# Variants of a nanobody against a winged helix family transcriptional regulator

The target is a winged helix family transcriptional regulator from the Terrabacteria group, possibly just one domain of it.

Target sequence: MPVELTYKEFELLRFMAARPGKVFTRETLLEQVWGYDYFGGARTVDVHIRRIRSKIEREGRTYIRTVRGVGYIFEPLENPDPHLAGGDPAPKGPSH

Starting nanobody, numbered sequentially along the chain: QVQLQESGGGLVQPGGSLRLSCAASGFTDNISVDYWVRQAPEKGLEWVSTISDDGSQVHYADSVKGRFTVSRDNAKNTLYLQMNSLKPEDAAQYYCAKLVLYPKRTFAEYRGQGTQVTVSS

Modelled complex:
Amino acid sequence: MPVELTYKEFELLRFMAARPGKVFTRETLLEQVWGYDYFGGARTVDVHIRRIRSKIEREGRTYIRTVRGVGYIFEPLENPDPHLAGGDPAPKGPSH
Amino acid sequence: QVQLQESGGGLVQPGGSLRLSCAASGFTDNISVDYWVRQAPEKGLEWVSTISDDGSQVHYADSVKGRFTVSRDNAKNTLYLQMNSLKPEDAAQYYCAKLVLYPKRTFAEYRGQGTQVTVSS
């Protein structure tokens, strides 16, 4: 089922998906997707990543992983147990 | 109508090799990310390998690094997985999948029906 994205959500996802497995800092993503003349802060990237995830990451599917202290990486992972994936586990997932 | 069709599975002895193919049809010009996942009996899905649209970025699960090679032939719209030094734990149903970003700002994921790899030991 196709999922609609806003213009910037799509451009951000397109940039990252074309370069799977590469870690990008928020600053690099801001410059590459919004441009170097954009006056907003790097939190703009965090907000858009959250929105993209809420739209496309369901039922144990993950596509974007946070690399703590560094940035974001596009790496599709299909794992019914998020503790095995090394991604952001649910605080109280169905581990039983 | 889009379709992914896996082929190339079969029975192989430990240490043997197989080459899986995934033929894509019905896709228009778009950005995609292609990957292989597998499912063994009594286990969940396991990611195996990912390859970017132009083939320049490839990634592998640790369990298959050095033994498996993902590649693509964009002129034939075909994704490949070369599997060498096969082990009994590689036995699984192998699926190809395609993540597609369409020009109208939509995201979709497609998966084939799978092809069975059996390693006799």
């Amino acid at each position: 089922m196709p999922v609609e994205l806003t213009y910037k959500e799509f451009e951000l996802l397109r940039f990252m998906a074309a370069r799977p497995g590469k870690v990008f800092t928020r600053e690099t993503l801001l410059e590459q997707v919004w441009g170097y003349d954009y006056f907003g802060g790097a939190r703009t990237v965090d907000v858009h990543i959250r929105r993209i995830r809420s739209k496309i990451e369901r039922e144990g599917r993950t596509y974007i992983r946070t690399v703590r202290g560094v940035g974001y990486i596009f790496e599709p992972l299909e794992n019914p147990d998020p503790h095995l994936a090394g991604g952001d586990p649910a605080p109280k997932g169905p581990s039983h | 109508q889009v379709q992914l069709q896996e082929s190339g599975g079969g029975l192989v002895q430990p240490g043997g090799s197989l080459r899986l193919s995934c033929a894509a049809s019905g896709f228009t010009d778009n950005i995609s990310v292609d990957y292989w996942v597998r499912q063994a009996p009594e286990k969940g899905l396991e990611w195996v390998s990912t390859i970017s649209d132009d083939g320049s970025q490839v990634h592998y699960a640790d369990s298959v690094k050095g033994r498996f090679t993902v590649s693509r032939d964009n002129a034939k719209n075909t994704l490949y997985l070369q599997m060498n030094s096969l082990k009994p734990e590689d036995a699984a149903q192998y699926y190809c999948a395609k993540l597609v970003l369409y020009p109208k700002r939509t995201f979709a994921e497609y998966r084939g029906q799978g092809t069975q790899v059996t390693v006799s030991s």

All structures and binding changes here come from computational prediction rather than measurement.

## 1. L101→D

What L101→D does to predicted binding is weaken it. In the starting design, our first template, L101 sits in CDR3 and rests against F10, L13 and R14 on a target helix. Aspartate might seem a good partner for R14, but it also puts a charge beside two hydrophobic side chains, where shedding water is costly. That explanation is an inference, since the variant has no reliable modelled placement on the target. The template keeps leucine.

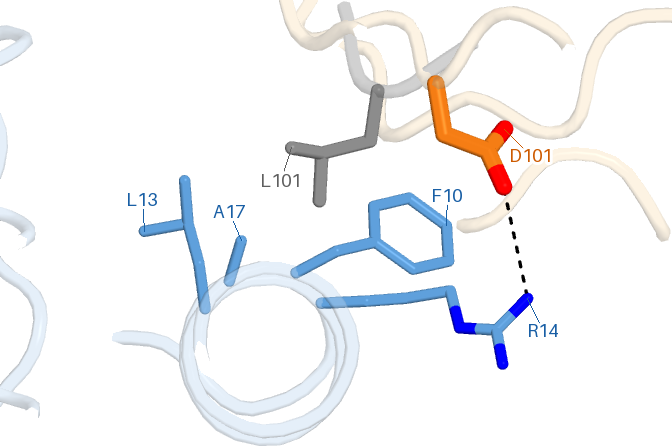
L101→D, with the old side chain in gray, the new one in orange, and target residues F10, L13, R14 and A17 in blue. Here and below, any dashes link polar atoms that lie close in one sampled model; the discussion ignores those that don't recur across predictions.

## 2. L101→R/R105→D

If we introduce L101→R/R105→D, what we expect to see is looser binding. In the template, CDR3 residue R105 hydrogen bonds to the backbone of target L5 and lies against target Y7 and F10. Aspartate is probably too short to cover those rings, while arginine at binder position 101 would bring a positive charge near target R14. The new complex is too uncertain to show either effect, and neither substitution can be blamed alone. Both are dropped.

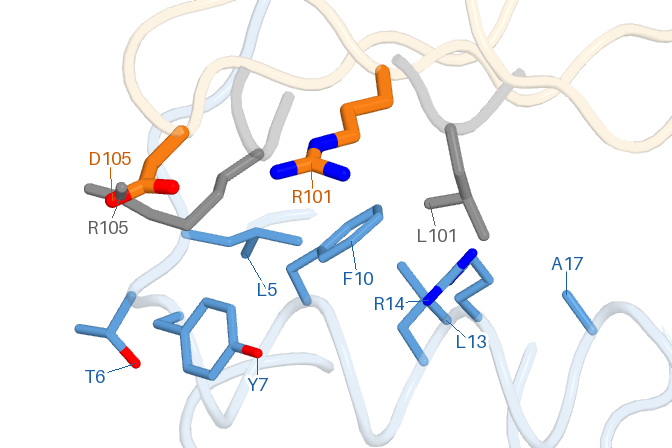
L101→R/R105→D with target residues L5, T6, Y7, F10, L13, R14 and A17.

## 3. H59→Y

Predicted affinity for the target following H59→Y, with the template as reference, is about maintained. H59 in CDR2 hydrogen bonds to the backbone of target P20 and touches P20 and G21. Tyrosine, another ring with a polar group, does the same. Binder E109 also settles against target R61, with no clear benefit, so the template stays as it is.

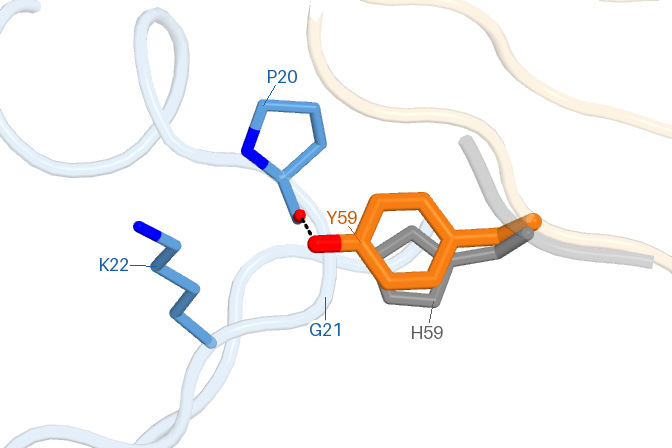
H59→Y beside target P20, G21 and K22.

## 4. Y35→G/R105→K

Computed binding affinity following Y35→G/R105→K turns out much lower. Y35 in CDR1 leans on target P76, a favorable pairing of an aromatic ring with proline, and glycine removes that side chain altogether. Lysine at binder position 105 keeps the charge but lacks arginine's flat end group, which may suit target Y7 and F10. Either loss could matter, and the variant's position on the target is too doubtful to tell us more. Neither substitution is kept.

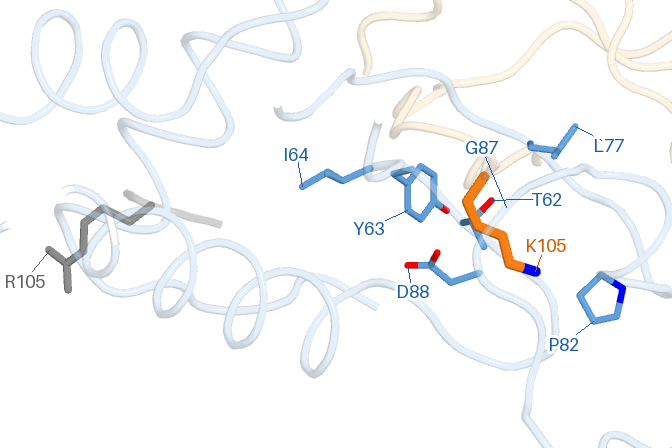
R105→K, with the variant laid onto the template's pose and target T62, Y63, I64, L77, P82, G87 and D88 drawn.

## 5. F107→M

What F107→M does to modelled binding is leave it roughly as is. F107 in CDR3 makes a backbone-to-backbone hydrogen bond with target V3 and reaches target L13, I56 and Y63. Methionine preserves the bond and the L13 and I56 contacts, giving up only Y63. A flexible hydrophobic side chain apparently serves about as well as a ring here. With nothing gained, the template retains F107.

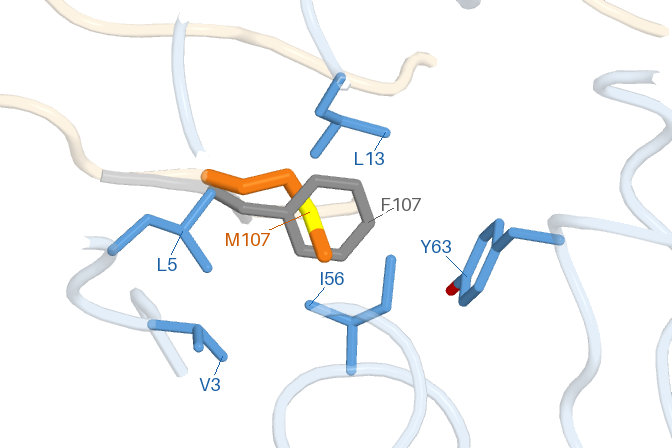
F107→M among target V3, L5, L13, I56 and Y63.

## 6. L101→Q

If we introduce L101→Q, the prediction is looser binding. Glutamine is uncharged and close to leucine in size, so charge is unlikely to be the whole problem at this CDR3 position. Its polar amide is probably a poor substitute for hydrocarbon against target F10 and L13, although there are no trustworthy new contacts to check. Leucine stays.

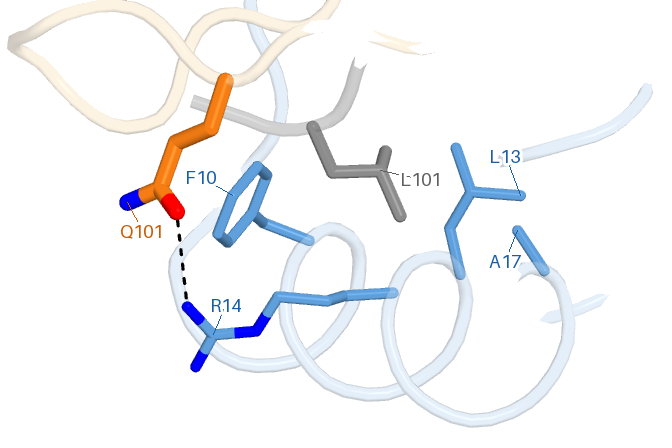
L101→Q facing target F10, L13, R14 and A17.

## 7. Q57→Y

Relative to the template, predicted affinity following Q57→Y increases greatly. Q57 in CDR2 touches only target P20, whereas tyrosine spreads across R19, P20 and K22 of the same loop. Nearby, binder H59 picks up a contact with target E75.

The likely reason is that a broad, rigid ring can lie against both the proline and the long carbon stems of arginine and lysine. Charged residues offer useful packing surface as well as charge. This variant becomes the template.

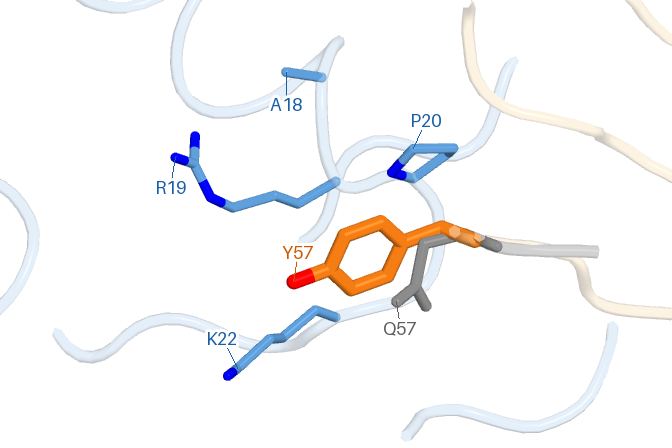
Q57→Y alongside target A18, R19, P20 and K22.

## 8. L101→T

Modelled binding affinity following L101→T turns out far lower. Threonine is shorter than leucine, branches next to the backbone and carries a hydroxyl. It plausibly falls short of target F10, L13 and R14 while adding polarity to a largely nonpolar contact. No dependable bound arrangement emerges to confirm this, and the template with Y57 and L101 stands.

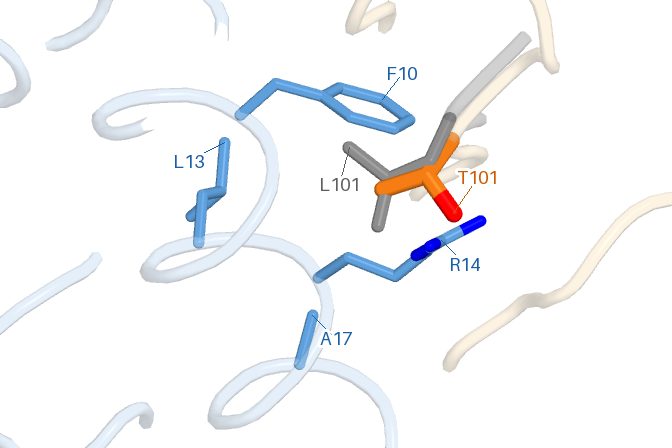
L101→T with target F10, L13, R14 and A17.

## 9. H59→L/T106→N

What H59→L/T106→N is predicted to do to binding is weaken it. In the current template, H59 in CDR2 contacts target G21 and E75. Leucine touches P20 and G21 instead, and has no polar group to offer the glutamate. In CDR3, position 106 meets target P2 as either threonine or asparagine. The lost E75 contact is a possible explanation, but neither substitution is tested alone, so asparagine may contribute too. The pair is not carried forward.

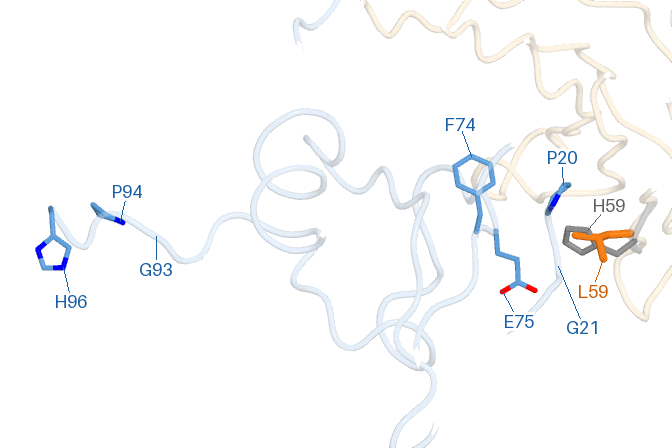
H59→L with target residues including P20, G21, F74 and E75.

## 10. I31→F

If we introduce I31→F, what we see in the prediction is tighter binding. I31 in CDR1 reaches only target R14. Phenylalanine keeps that contact and extends along the helix to A17 and A18, whose small side chains probably leave a shallow surface on which a ring can lie.

Other contacts shift as well. Binder Y35 gains a hydrogen bond to target E78, and binder V37 comes against the same residue. Binder V33 loses target P20, and binder F107 loses target L13. The balance is favorable, and F31 joins Y57 in the template.

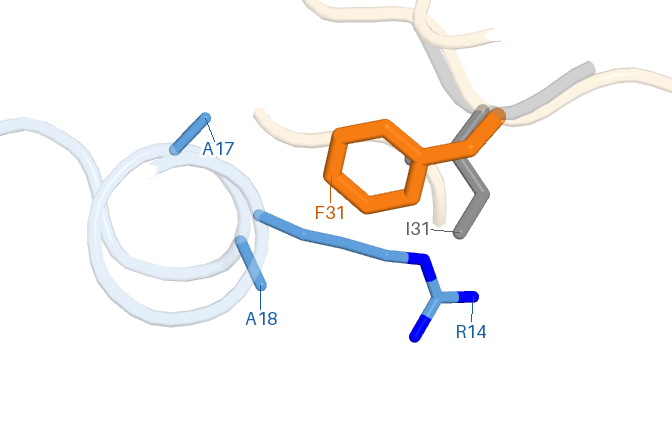
I31→F next to target R14, A17 and A18.

## 11. K104→D

Computed affinity following K104→D, compared with the template, is essentially maintained. Although position 104 belongs to CDR3, neither lysine nor aspartate makes a lasting contact with the target. That probably explains why even a charge reversal matters so little. The template keeps K104.

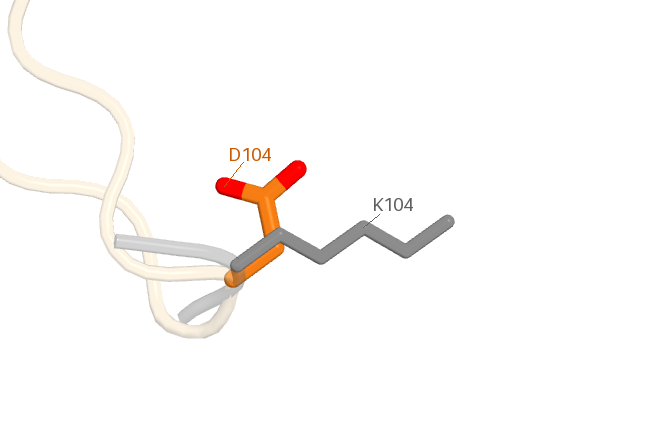
K104→D, with no target residue near enough to be drawn.

## 12. Y57→K

Predicted binding affinity following Y57→K turns out lower. In this template, the CDR2 tyrosine covers target R19 and P20. Lysine holds only P20, as glutamine does in the starting design, and it brings a positive charge toward a target loop that already carries R19 and K22. Both comparisons suggest that the ring's wider coverage is what helps. Y57 remains.

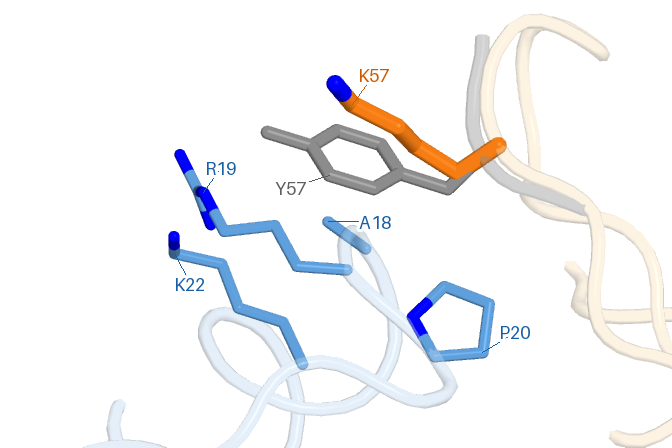
Y57→K beside target A18, R19, P20 and K22.

## 13. L99→F/L101→V

What L99→F/L101→V does to computed binding is weaken it sharply. L99 in CDR3 sits against target Y63 and F74, where phenylalanine may be too bulky. Valine at binder position 101 is hydrophobic, but shares threonine's short, branched shape and may not reach target F10 and L13. These remain guesses, because the substitutions come together and the complex cannot be modelled with confidence. Both leucines stay.

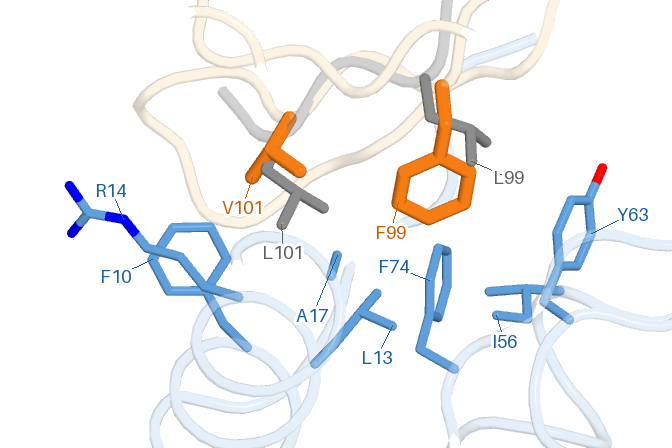
L99→F/L101→V with target F10, L13, R14, A17, I56, Y63 and F74.

## 14. F31→Y/F107→D

If we introduce F31→Y/F107→D, we can expect much looser binding. Tyrosine adds a hydroxyl to the CDR1 ring lying over target R14, A17 and A18. Aspartate replaces the CDR3 ring that meets target I56 and Y63. Putting a charge into that nonpolar site looks like the harsher change, particularly as methionine is tolerated there. However, the variant gives no credible structure, and a cost from the hydroxyl cannot be excluded. The template is unchanged.

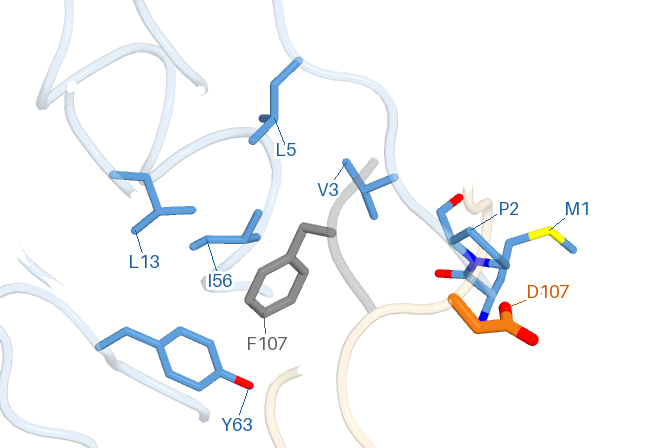
F107→D, with the variant laid onto the template's pose and target M1, P2, V3, L5, L13, I56 and Y63 drawn.

## 15. F31→D

With the template as reference, modelled affinity following F31→D decreases steeply. The CDR1 aspartate still touches target R14 and even forms a salt bridge with it, but no longer covers A17 and A18. Binder V37 also loses target E78 and binder T106 loses target V3, while binder F107 regains target L13.

A salt bridge near the surface competes with water, and this one apparently does not repay the lost nonpolar contact. F31 is kept.

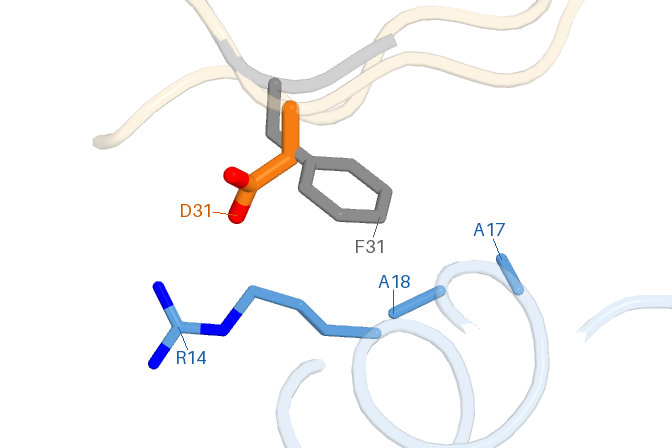
F31→D with target R14, A17 and A18.

## 16. L101→F/F107→V

Predicted binding affinity following L101→F/F107→V turns out higher. In CDR3, F101 keeps leucine's contacts with target F10, L13 and R14 and adds A17. V107 preserves the backbone hydrogen bond to target V3, but trades I56 and Y63 for L5, F10 and L13.

Binder Y35 now touches target Y63 and hydrogen bonds to it instead of E78, and binder R105 gains a salt bridge with target E4. Binder E109 loses its hydrogen bond to target Y63, and binder T106 loses target V3. One hydrophobic side chain growing while another shrinks may let the loop seat better, though neither earns the credit alone. Both enter the template.

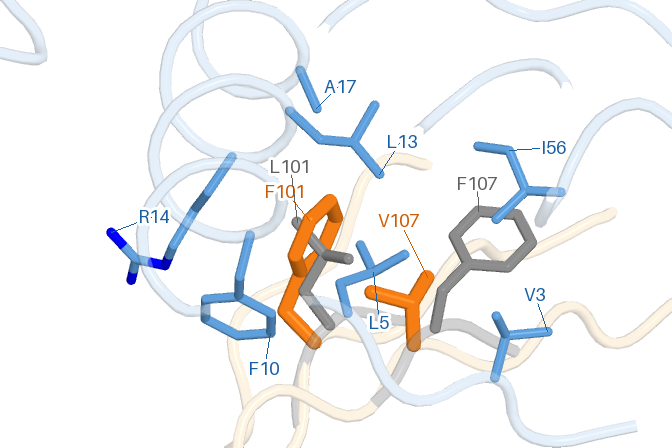
L101→F/F107→V among target V3, L5, F10, L13, R14, A17 and I56.

## 17. E109→Y

What E109→Y does to predicted binding is weaken it. E109 in CDR3 forms a salt bridge with target R61. Tyrosine still touches that arginine but cannot complement its charge. Binder R111 no longer sits close to the like-charged R61, yet that relief seems too small to offset the lost ion pair. The template keeps glutamate.

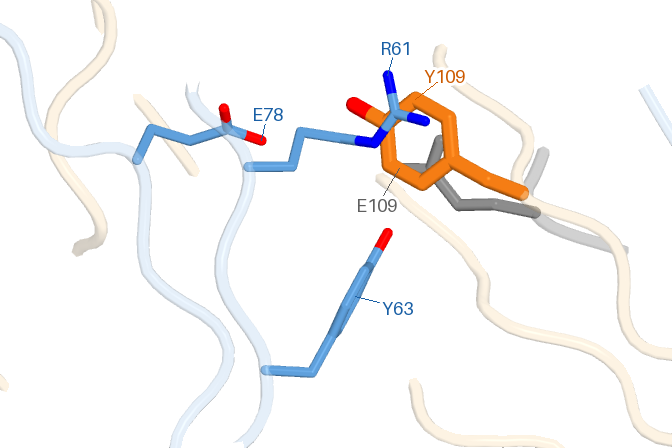
E109→Y near target R61, Y63 and E78.

## 18. V33→W

If we introduce V33→W, the computed result is far looser binding. V33 in CDR1 fits against target A17 and F74. Tryptophan keeps both, adds P20 and P76, and hydrogen bonds to the backbone of A17. Binder W47, Y57 and E109 also gain contacts with target E78, G21 and R61, respectively.

Against that, binder F31, W47 and T50 lose their respective contacts with target R14, E75 and P20. The large ring may be pushing its neighbors out of place, although the contacts alone do not explain so large a drop. Valine stays.

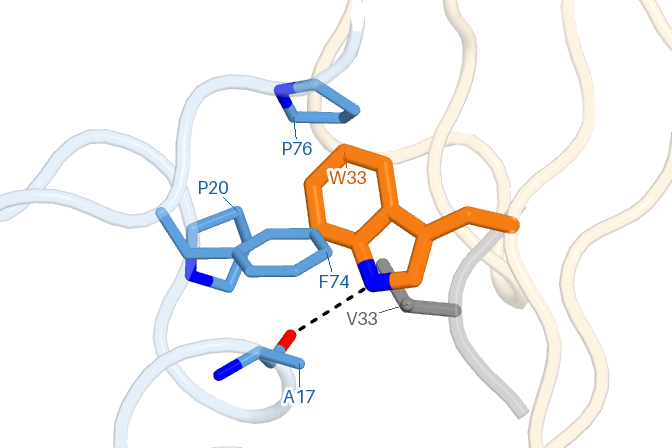
V33→W with target A17, P20, F74 and P76.

## 19. S52→Y

Expected affinity following S52→Y decreases greatly relative to the template. S52 in CDR2 rests on target P20. Tyrosine keeps that contact, reaches A18 and hydrogen bonds to the backbones of A18 and R19. Binder E109 regains its hydrogen bond to target Y63, while binder T50 loses target P76 and binder H59 loses target E75.

These changes do not clearly account for the outcome. Extra bulk may tilt CDR2 away from the target's E75 and P76. Serine is retained.

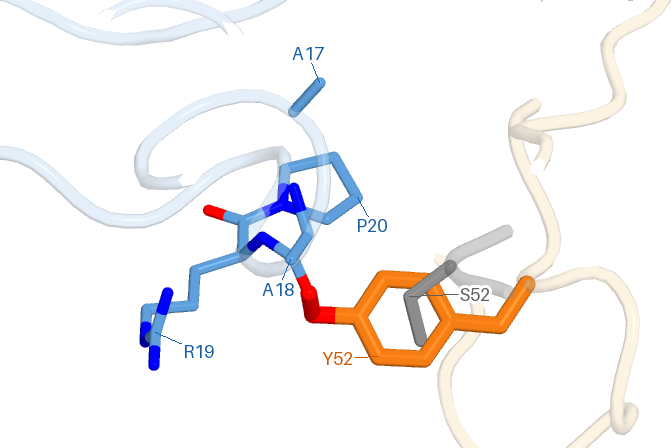
S52→Y beside target A17, A18, R19 and P20.

## The best design and what this target wants

The best design of the series is variant 16, which carries I31→F/Q57→Y/L101→F/F107→V relative to the start. It is predicted to bind far better than the starting nanobody, and its interface is modelled with confidence.

Final sequence: QVQLQESGGGLVQPGGSLRLSCAASGFTDNFSVDYWVRQAPEKGLEWVSTISDDGSYVHYADSVKGRFTVSRDNAKNTLYLQMNSLKPEDAAQYYCAKLVFYPKRTVAEYRGQGTQVTVSS

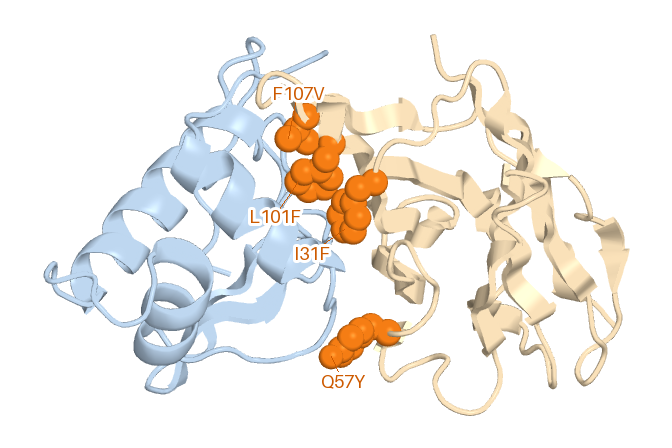
The whole final complex, with the target in pale blue, the binder in pale orange and the side chains that differ from the start as orange spheres.

The predictions favor aromatic rings at binder positions 31 and 57, each supported by single substitutions. F31 covers the target helix at R14, A17 and A18, and Y57 covers the target loop at R19 and P20.

In CDR3, they favor a sizeable hydrophobic residue at 101, leucine or phenylalanine, against target F10 and L13. Binder position 107 accepts several nonpolar shapes, all keeping the backbone bond to target V3, and the best combination tried is F101 with V107. An acidic residue at binder position 109 suits target R61. Binder Y35, H59, L99 and R105 also line the interface, but their individual importance is less certain, because the unfavorable substitutions there all come in pairs.

The predictions argue against polar or short side chains at binder position 101, aspartate at 31, lysine at 57 and probably a charge at 107. They also favor keeping V33 and S52 small, since the large rings tried there add local contacts and hydrogen bonds yet greatly reduce predicted binding.